A single arginine stands out from a helix at this site on a phage head-tail connector protein, offering a binder both a positive charge and a long aliphatic stem. Around it lie helical faces and a short loop. The binder is a nanobody, numbered sequentially along its chain rather than by an antibody scheme.

Target: MDMIELFKASVPEENSEELIMQYLDTAQSIILAHRFPFGTDRTEVEPQYKGLQLRIAIDLYNKRGAEGEKAHSENGVSRTYESSWVSQQLLDEIVPKAEVL

Starting nanobody: QVQLVESGGGLVQPGGSLRLSCAASGSIESLLTVGWYRQAPGEQRESVASMLDNGTTNYADSVKGRFTISRDNAKNTVALQMNSLKPEDTAVYYCHALRDYGDEFYQYWGQGTQVTVSS

In silico complex, binder last:
Amino acid sequence: MDMIELFKASVPEENSEELIMQYLDTAQSIILAHRFPFGTDRTEVEPQYKGLQLRIAIDLYNKRGAEGEKAHSENGVSRTYESSWVSQQLLDEIVPKAEVL
Amino acid sequence: QVQLVESGGGLVQPGGSLRLSCAASGSIESLLTVGWYRQAPGEQRESVASMLDNGTTNYADSVKGRFTISRDNAKNTVALQMNSLKPEDTAVYYCHALRDYGDEFYQYWGQGTQVTVSS
């Protein structure tokens, strides 16, 4: 089952697979940064964090209109979806870990 | 396992209303997403309405303002109120649920209920 399809199940109005992948990639980067605060060469989250990746991606998507129109100047398009916009309850599910490369 | 059973489909004139219901065999509060898909003959199945476990709802642009998804935790059901129906809403409507087991996702589908909007 592919993450784009799962995202579309939860967000029926979004048809751009490119945009969906941007939200999924941003969510993945957020998880990896919190999971491995000292760095990692991983490009994908561990299997147990795939559910969280989807939830964070949807959370970012549902908040996009408020941030893009009101309070935030554009510093960079993809960077407006940083961890400060994600519900703290979702971020709290990430357990930090040191990884030996 | 979750089993989903739809009801409430039928024949209705343009501008009419129908209310679809989906009974679930397990608690719908534990599912990541519950929702409705539809499929017209010769077309791909499309998502039309969803509700996340936190209560957030999302709708396809084609049904916004006309369709309302809801749930009844006491009856363990998901409903789709369909108003101002149009001929293009004619389809088989499927109840759908998504469960997150942590390291894998499961989809569950009802058998579908026919909605026909015709003058």

The structures and all effects on binding are computed estimates, plausible but never measured.

The arginine is the target's R55. In the starting design, the first current lead, CDR1 reaches the target's R55 and S10, CDR2 lies against the stretch from S10 to E13, and CDR3 covers the surface around L6 and L54. Every replacement is made in the binder.

## Trial 1: positions 53 and 56

D53->I and T56->S are made together in CDR2. D53 forms a salt bridge with the target's R55, while T56 only grazes the target's N62. With these replacements, the modelled binder appears to bind less tightly. It has no reliable pose. A hydrophobic side chain may sit poorly beside the arginine's charge, but the effect of T56->S cannot be separated out.

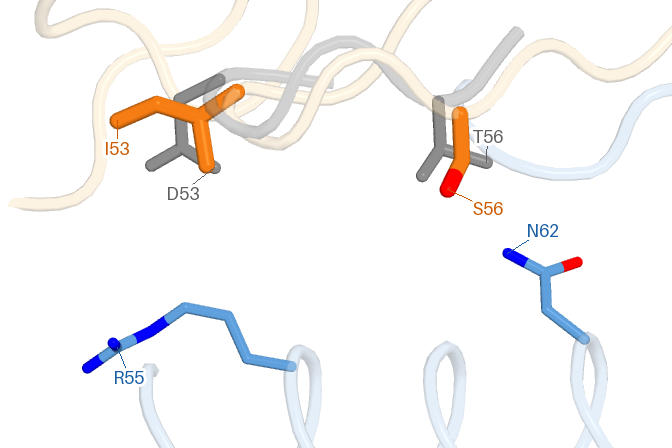
D53->I and T56->S near the target's R55 and N62, with old side chains gray, new ones orange and target residues blue. Throughout, dashed lines are the polar contacts of just the one model drawn; a bond that most other predictions lack is treated as absent in the text.

## Trial 2: position 102

G102->D adds a charge in CDR3, where the glycine brushes the target's P47, Q48, K50 and G51. For this variant, predicted binding persists about unchanged. D102 makes no lasting contact, though the binder's D103 now rests against the target's Q48. The position seems peripheral enough to accept a side chain without gaining from it. The current lead stays.

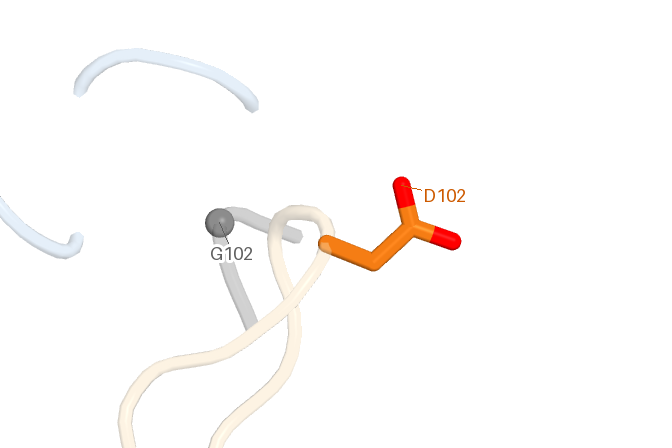
G102->D, with the old binder laid onto the new pose and no target residue close enough to draw.

## Trial 3: positions 59 and 105

Y59->F removes a hydroxyl and F105->Y adds one. Y59 is at the fringe of the target's P12 and E13, whereas F105 lies against its L6, K50, G51 and L54. With this pair, the binder likely ranks below the current lead in predicted binding. Its placement is uncertain. A hydroxyl could be awkward on the largely nonpolar patch under F105, although either replacement may be responsible.

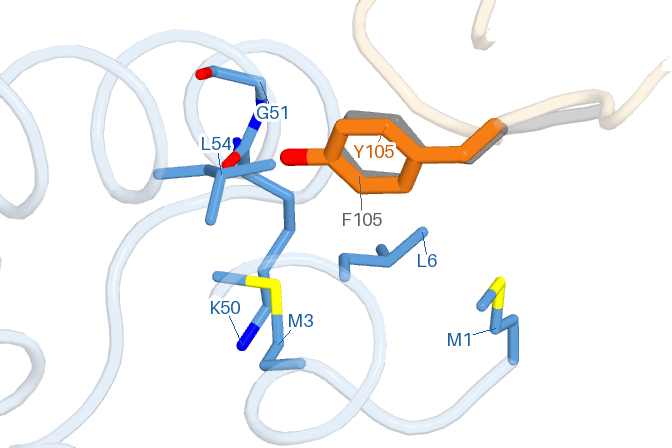
F105->Y beside the target's M3, L6, K50, G51 and L54.

## Trial 4: positions 58 and 105

This trial combines N58->D with F105->P, which removes the ring from the target's L6 and L54 patch. The binder's N58 contacts the target's V11 and E13 and hydrogen-bonds to E13 and N62. Relative to the current lead, computed binding deteriorates sharply. No dependable complex emerges. Aspartate would bring a negative charge up to the target's E13, and proline would give up packing while constraining CDR3, so both are suspect.

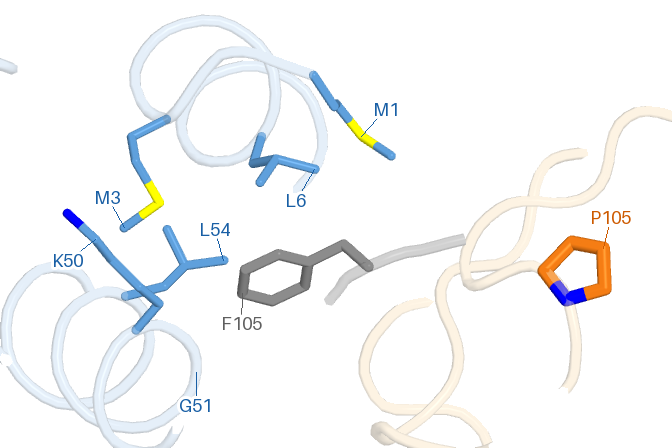
F105->P overlaid on the earlier pose, near the target's L6, K50, G51 and L54.

## Trial 5: position 50

S50->G removes a CDR2 side chain that fits against the target's S10 and P12; the serine also hydrogen-bonds to the S10 backbone. With S50->G, the modelled binder appears to bind far less tightly. It no longer settles into a convincing pose. As the only replacement, it suggests that this small polar side chain helps locate the binder, though glycine may also loosen the local backbone.

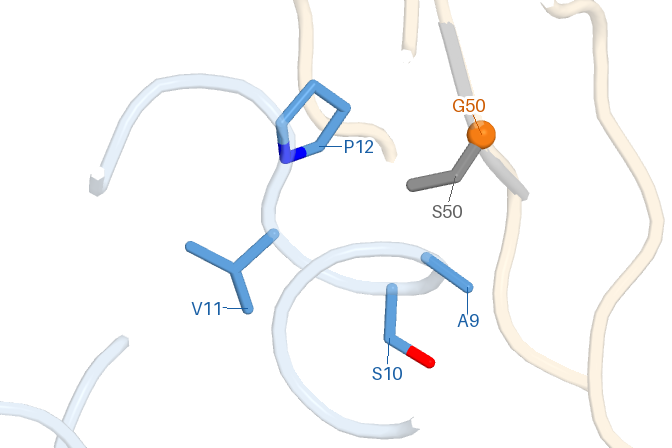
S50->G overlaid on the earlier pose, near the target's A9, S10, V11 and P12.

## Trial 6: position 53

D53->N neutralizes the aspartate paired with the target's R55 while keeping its shape. For this variant, predicted binding is essentially unchanged. N53 has no stable partner. Elsewhere, the binder's N58 trades its hydrogen bond to the target's E13 for one to the S10 backbone, and the binder's T33 and F105 gain packing against the target's S10 and M3, respectively. This salt bridge seems dispensable, so lost charge alone is unlikely to explain trial 1. The current lead keeps D53.

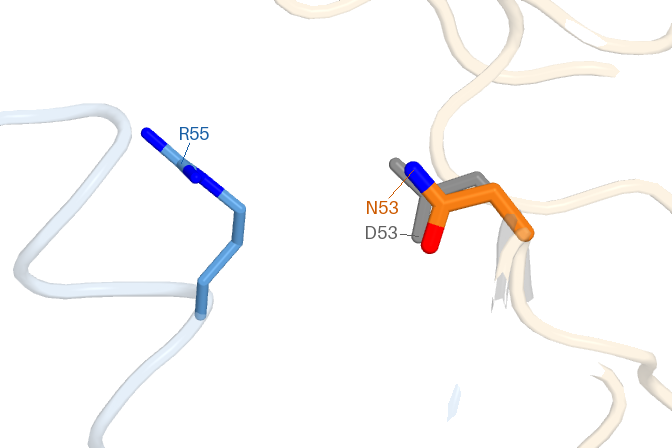
D53->N beside the target's R55.

## Trial 7: positions 50 and 58

S50->Q and N58->H enlarge two polar CDR2 residues. S50 bonds to the backbone of the target's S10, and N58 to its E13 and N62. With both replaced, the binder likely ranks far below the current lead in predicted affinity. It cannot be placed with confidence. Both new side chains can form hydrogen bonds, but their size may spoil the close fit along the target's loop.

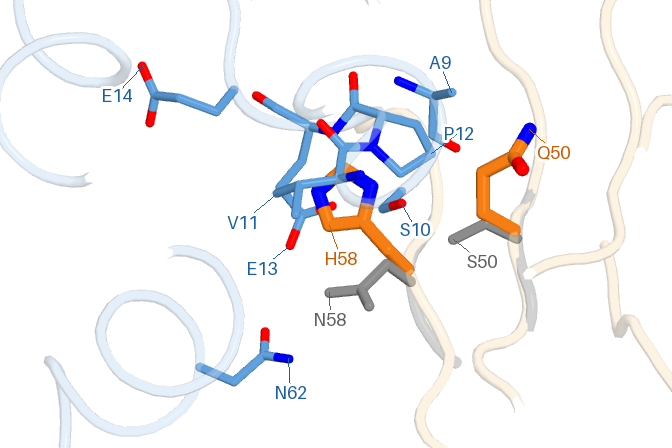
S50->Q and N58->H overlaid on the earlier pose, near the target's A9 to E14 and N62.

## Trial 8: positions 58 and 98

N58->I accompanies L98->M. The asparagine hydrogen-bonds to the target's E13 and N62, and the CDR3 leucine leans on the target's L6. Against the current lead, computed binding falls steeply. No trustworthy pose results. Isoleucine cannot supply the amide's hydrogen bonds, which is a plausible cause, but the more flexible methionine may also contribute.

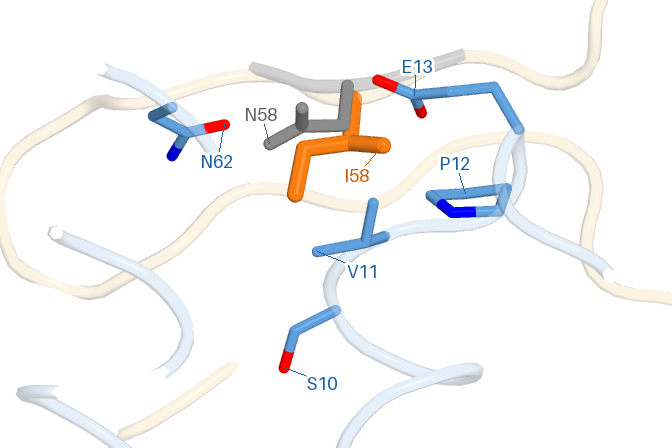
N58->I overlaid on the earlier pose, near the target's S10 to E13 and N62.

## Trial 9: position 98

L98->K puts a charged residue in place of the leucine touching the target's L6. With L98->K, the modelled binder appears to bind much less tightly. Its position on the target is unresolved. Lysine would probably have to shed water against a mostly nonpolar surface with little compensation.

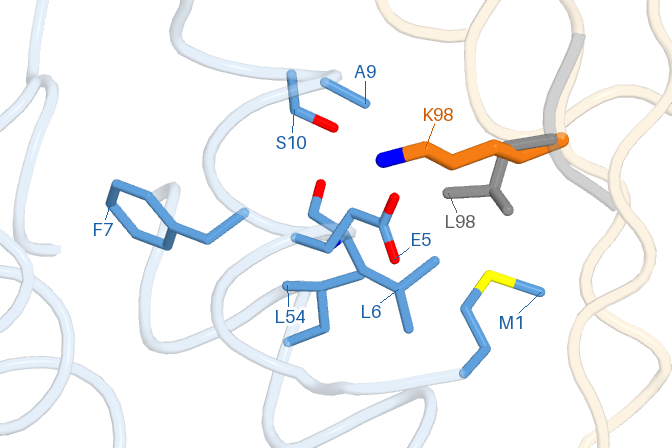
L98->K overlaid on the earlier pose, near the target's E5, L6, A9, S10 and L54.

## Trial 10: position 52

L52->S shortens the CDR2 residue that rests on the target's I58. For the L52->S variant, predicted binding deteriorates. The complex is no longer well defined. A small polar side chain probably leaves the target's isoleucine poorly covered, suggesting that nonpolar bulk is useful here.

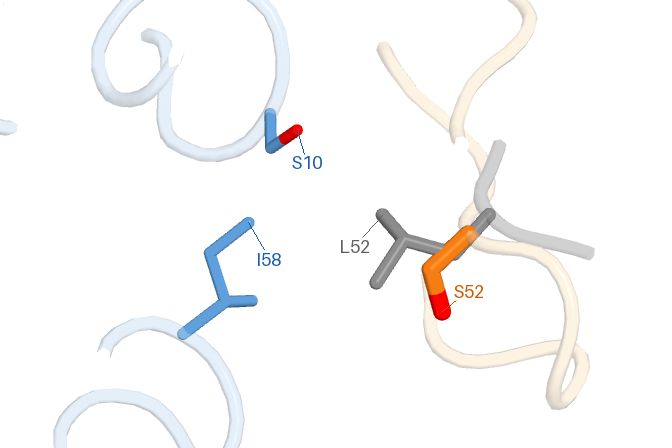
L52->S near the target's S10 and I58.

## Trial 11: positions 52 and 58

L52->F and N58->Y bring aromatic rings into CDR2. The binder's L52 contacts the target's I58, and the binder's N58 sits against the target's V11, E13 and N62. With this pair, the binder likely ranks far below the current lead in predicted binding. No credible pose is found. The rings may crowd this part of the interface, with the cost not assignable to either alone.

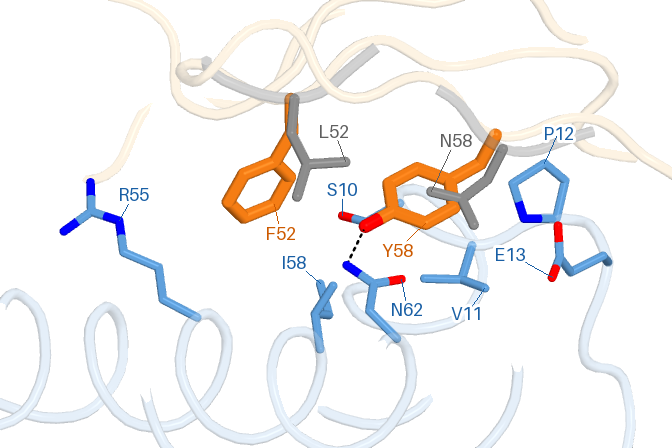
L52->F and N58->Y near the target's S10 to E13, R55, I58 and N62.

## Trial 12: positions 32 and 52

L32->F in CDR1 is combined with L52->I. L32 lies against the target's R55, and L52 against the target's I58. Relative to the current lead, computed binding improves greatly, and this variant takes over.

F32 spans the target's R55 and I58, while I52 only skims S10, I58 and N62. The binder's T33 gains packing on the target's S10, and its N58 bonds to the S10 backbone instead of E13. The D53 salt bridge disappears, as does the contact between F105 and the target's K50. A broad ring covering both arginine and isoleucine is a likely source of the gain, but neither replacement is tested alone.

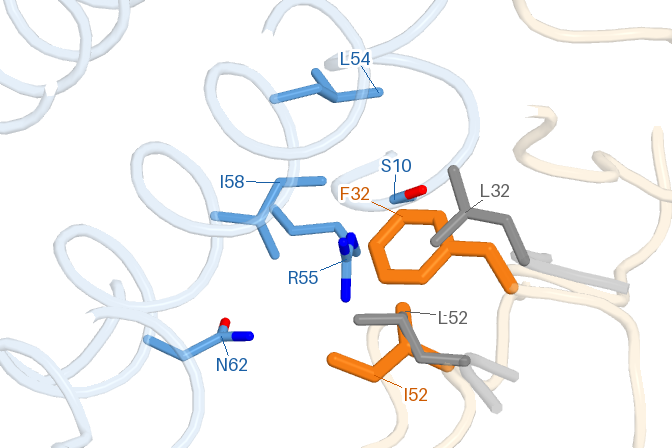
L32->F and L52->I near the target's S10, L54, R55, I58 and N62.

## Trial 13: position 32

F32->Y adds a hydroxyl to the ring lying across the target's R55 and I58. With F32->Y, the modelled binder appears to bind more tightly, and it becomes the current lead. Y32 keeps the same partners and shows no new hydrogen bond, so the contacts do not explain the gain. A more polar ring may simply suit the arginine's surroundings.

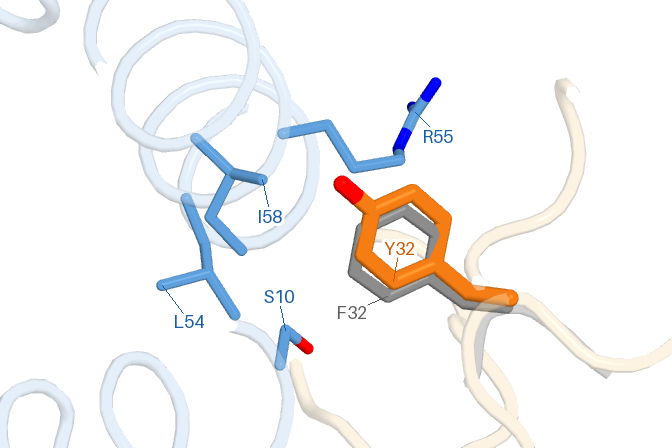
F32->Y near the target's S10, L54, R55 and I58.

## Trial 14: positions 50 and 103

S50->I and D103->L exchange polar residues for hydrophobic ones. S50 contacts the target's S10 and P12 and bonds to the S10 backbone, while D103 touches the target's P47. For this variant, predicted binding deteriorates severely. The pose becomes unreliable. Isoleucine adds bulk and lacks the hydroxyl, which fits the earlier results at position 50, though D103->L may share the cost.

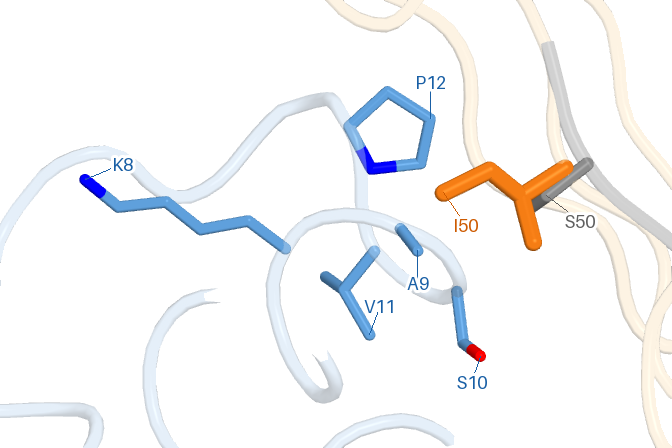
S50->I overlaid on the earlier pose, near the target's K8 to P12.

## Trial 15: positions 33 and 98

T33->S is paired with L98->Y. T33 touches and hydrogen-bonds to the target's S10, and L98 contacts the target's L6. With these replacements, the binder likely ranks above the current lead in predicted binding, and both are carried forward.

S33 keeps the hydrogen bond but not the packing. Y98 lies against the target's L6, A9 and L54 and hydrogen-bonds to S10 and the L6 backbone. The binder's S47, F105 and Q107 gain contacts with the target's A9, M3 and L6, respectively, while its D100 loses some packing on R55. Unlike lysine, tyrosine offers a broad nonpolar face with an uncharged polar tip. The smaller serine may make room for it, so the credit belongs to the pair.

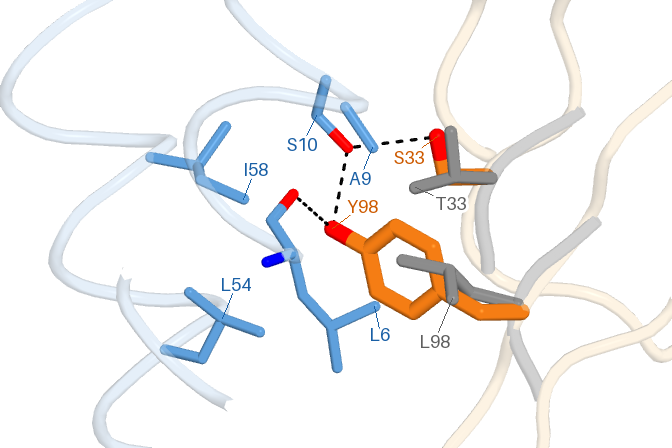
T33->S and L98->Y near the target's L6, A9, S10, L54 and I58.

## Trial 16: positions 59 and 105

Y59->N is made with F105->W. Y59 has only glancing contact with the target's P12 and E13, and F105 now covers its M3, L6, G51 and L54. Compared with the current lead, computed binding drops sharply. No well-defined complex remains. Tryptophan may be too large for this patch, or losing the tyrosine may unsettle the binder near CDR2.

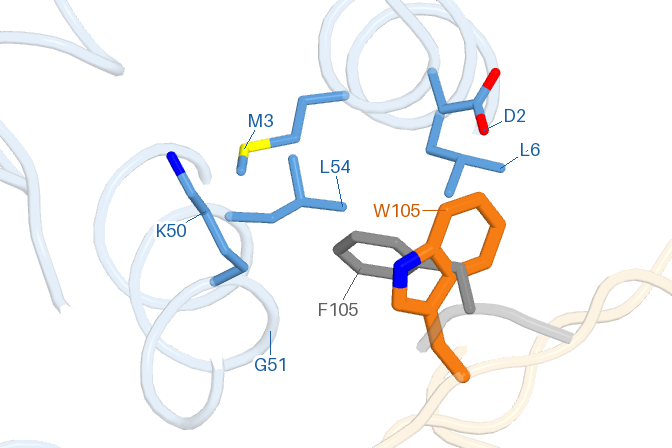
F105->W overlaid on the earlier pose, near the target's M3, L6, K50, G51 and L54.

## Trial 17: positions 32 and 103

Y32->I removes a ring and D103->Y introduces one. Y32 spans the target's R55 and I58, and D103 sits against the target's P47. With this pair, the modelled binder appears to bind less tightly.

I32 reaches R55 but not I58, while Y103 touches the target's P47 and Q48. The salt bridge to R55 shifts from the binder's D100 to D53, and F105 regains the target's K50. The binder's G102 loses a backbone hydrogen bond to the target's G51. The result fits a preference for a ring at position 32, although the CDR3 changes could matter too.

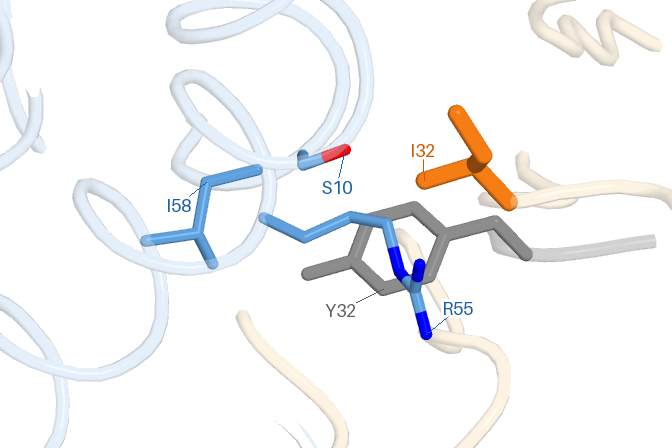
Y32->I near the target's S10, R55 and I58.

## Trial 18: positions 32 and 52

Y32->R comes with I52->Y. Y32 covers the target's R55 and I58, while I52 lightly touches its S10, I58 and N62. For this variant, predicted binding worsens greatly. There is no secure pose to inspect. The new arginine may repel the target's R55, and a ring at position 52 may cause crowding, as suspected in trial 11.

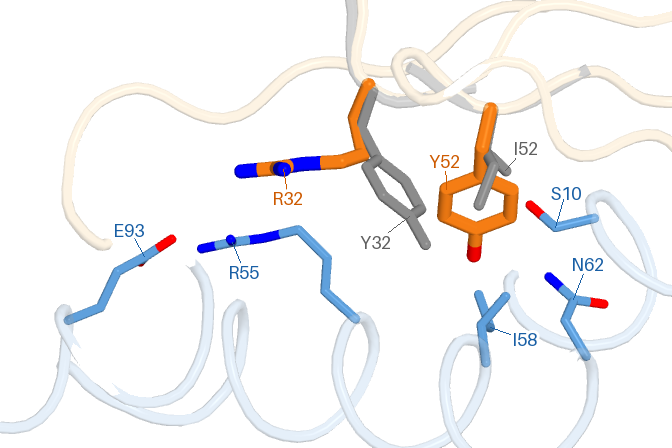
Y32->R and I52->Y overlaid on the earlier pose, near the target's S10, R55, I58 and N62.

## Trial 19: position 102

G102->H replaces the glycine whose backbone hydrogen-bonds to that of the target's G51. With G102->H, the binder likely ranks alongside the current lead in predicted binding. H102 just brushes the target's Q48 and the backbone bond is gone, while the binder's F105 picks up the target's K50. As with aspartate, the position seems tolerant. The current lead keeps its glycine.

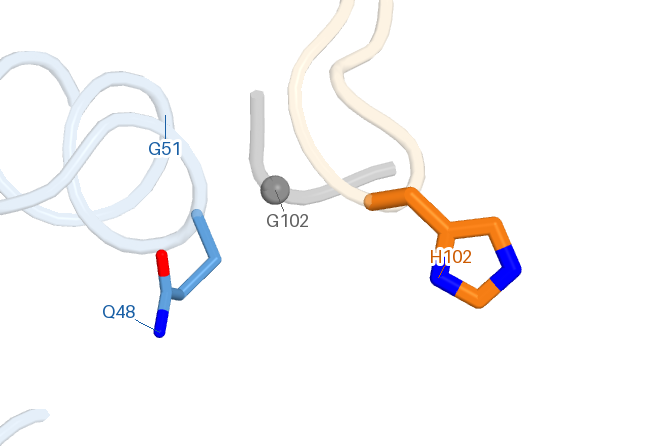
G102->H near the target's Q48 and G51.

## The final design

The best design is the one from trial 15, carrying L32->Y, T33->S, L52->I and L98->Y. Its interface is confidently modelled, and its predicted binding is far better than that of the starting nanobody.

Final nanobody: QVQLVESGGGLVQPGGSLRLSCAASGSIESLYSVGWYRQAPGEQRESVASMIDNGTTNYADSVKGRFTISRDNAKNTVALQMNSLKPEDTAVYYCHAYRDYGDEFYQYWGQGTQVTVSS

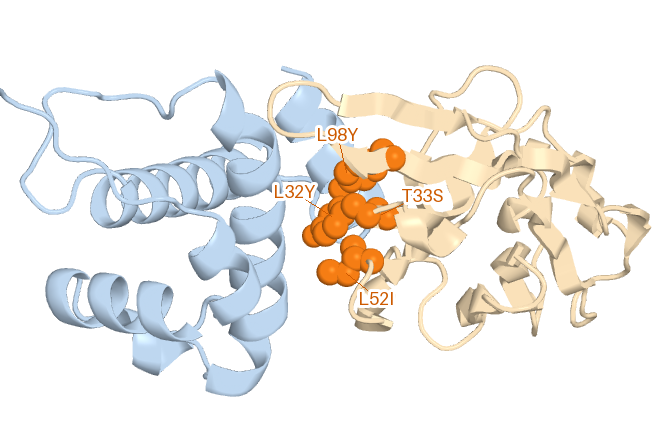
The final complex, with the target pale blue, the binder pale orange and side chains that differ from the start as orange spheres.

## What this target wants

The predictions favor aromatic rings over the target's helices. At binder position 32, a ring spans the target's R55 and I58, with tyrosine preferred to phenylalanine. At 98, tyrosine, introduced with serine at 33, covers the target's L6, A9 and L54 and adds hydrogen bonds. F105 covers the neighboring nonpolar patch and is best retained, although its alternatives appear only in pairs.

Around the target's S10 and the following loop, the predictions favor small polar side chains. The binder's S33, S50 and N58 all hydrogen-bond to S10, and N58 also bonds to the target's N62. Every variant altering position 50 or 58 is predicted to bind far worse, with direct evidence for S50 and only paired evidence for N58. Position 52 appears to suit a medium aliphatic residue.

The predictions argue against lysine at 98 and serine at 52 and, less directly, against arginine at 32 or rings at 52. The binder's D100 keeps a salt bridge to the target's R55 but is never varied. The charge at 53 seems optional, and neither side chain tried at 102 brings a predicted gain.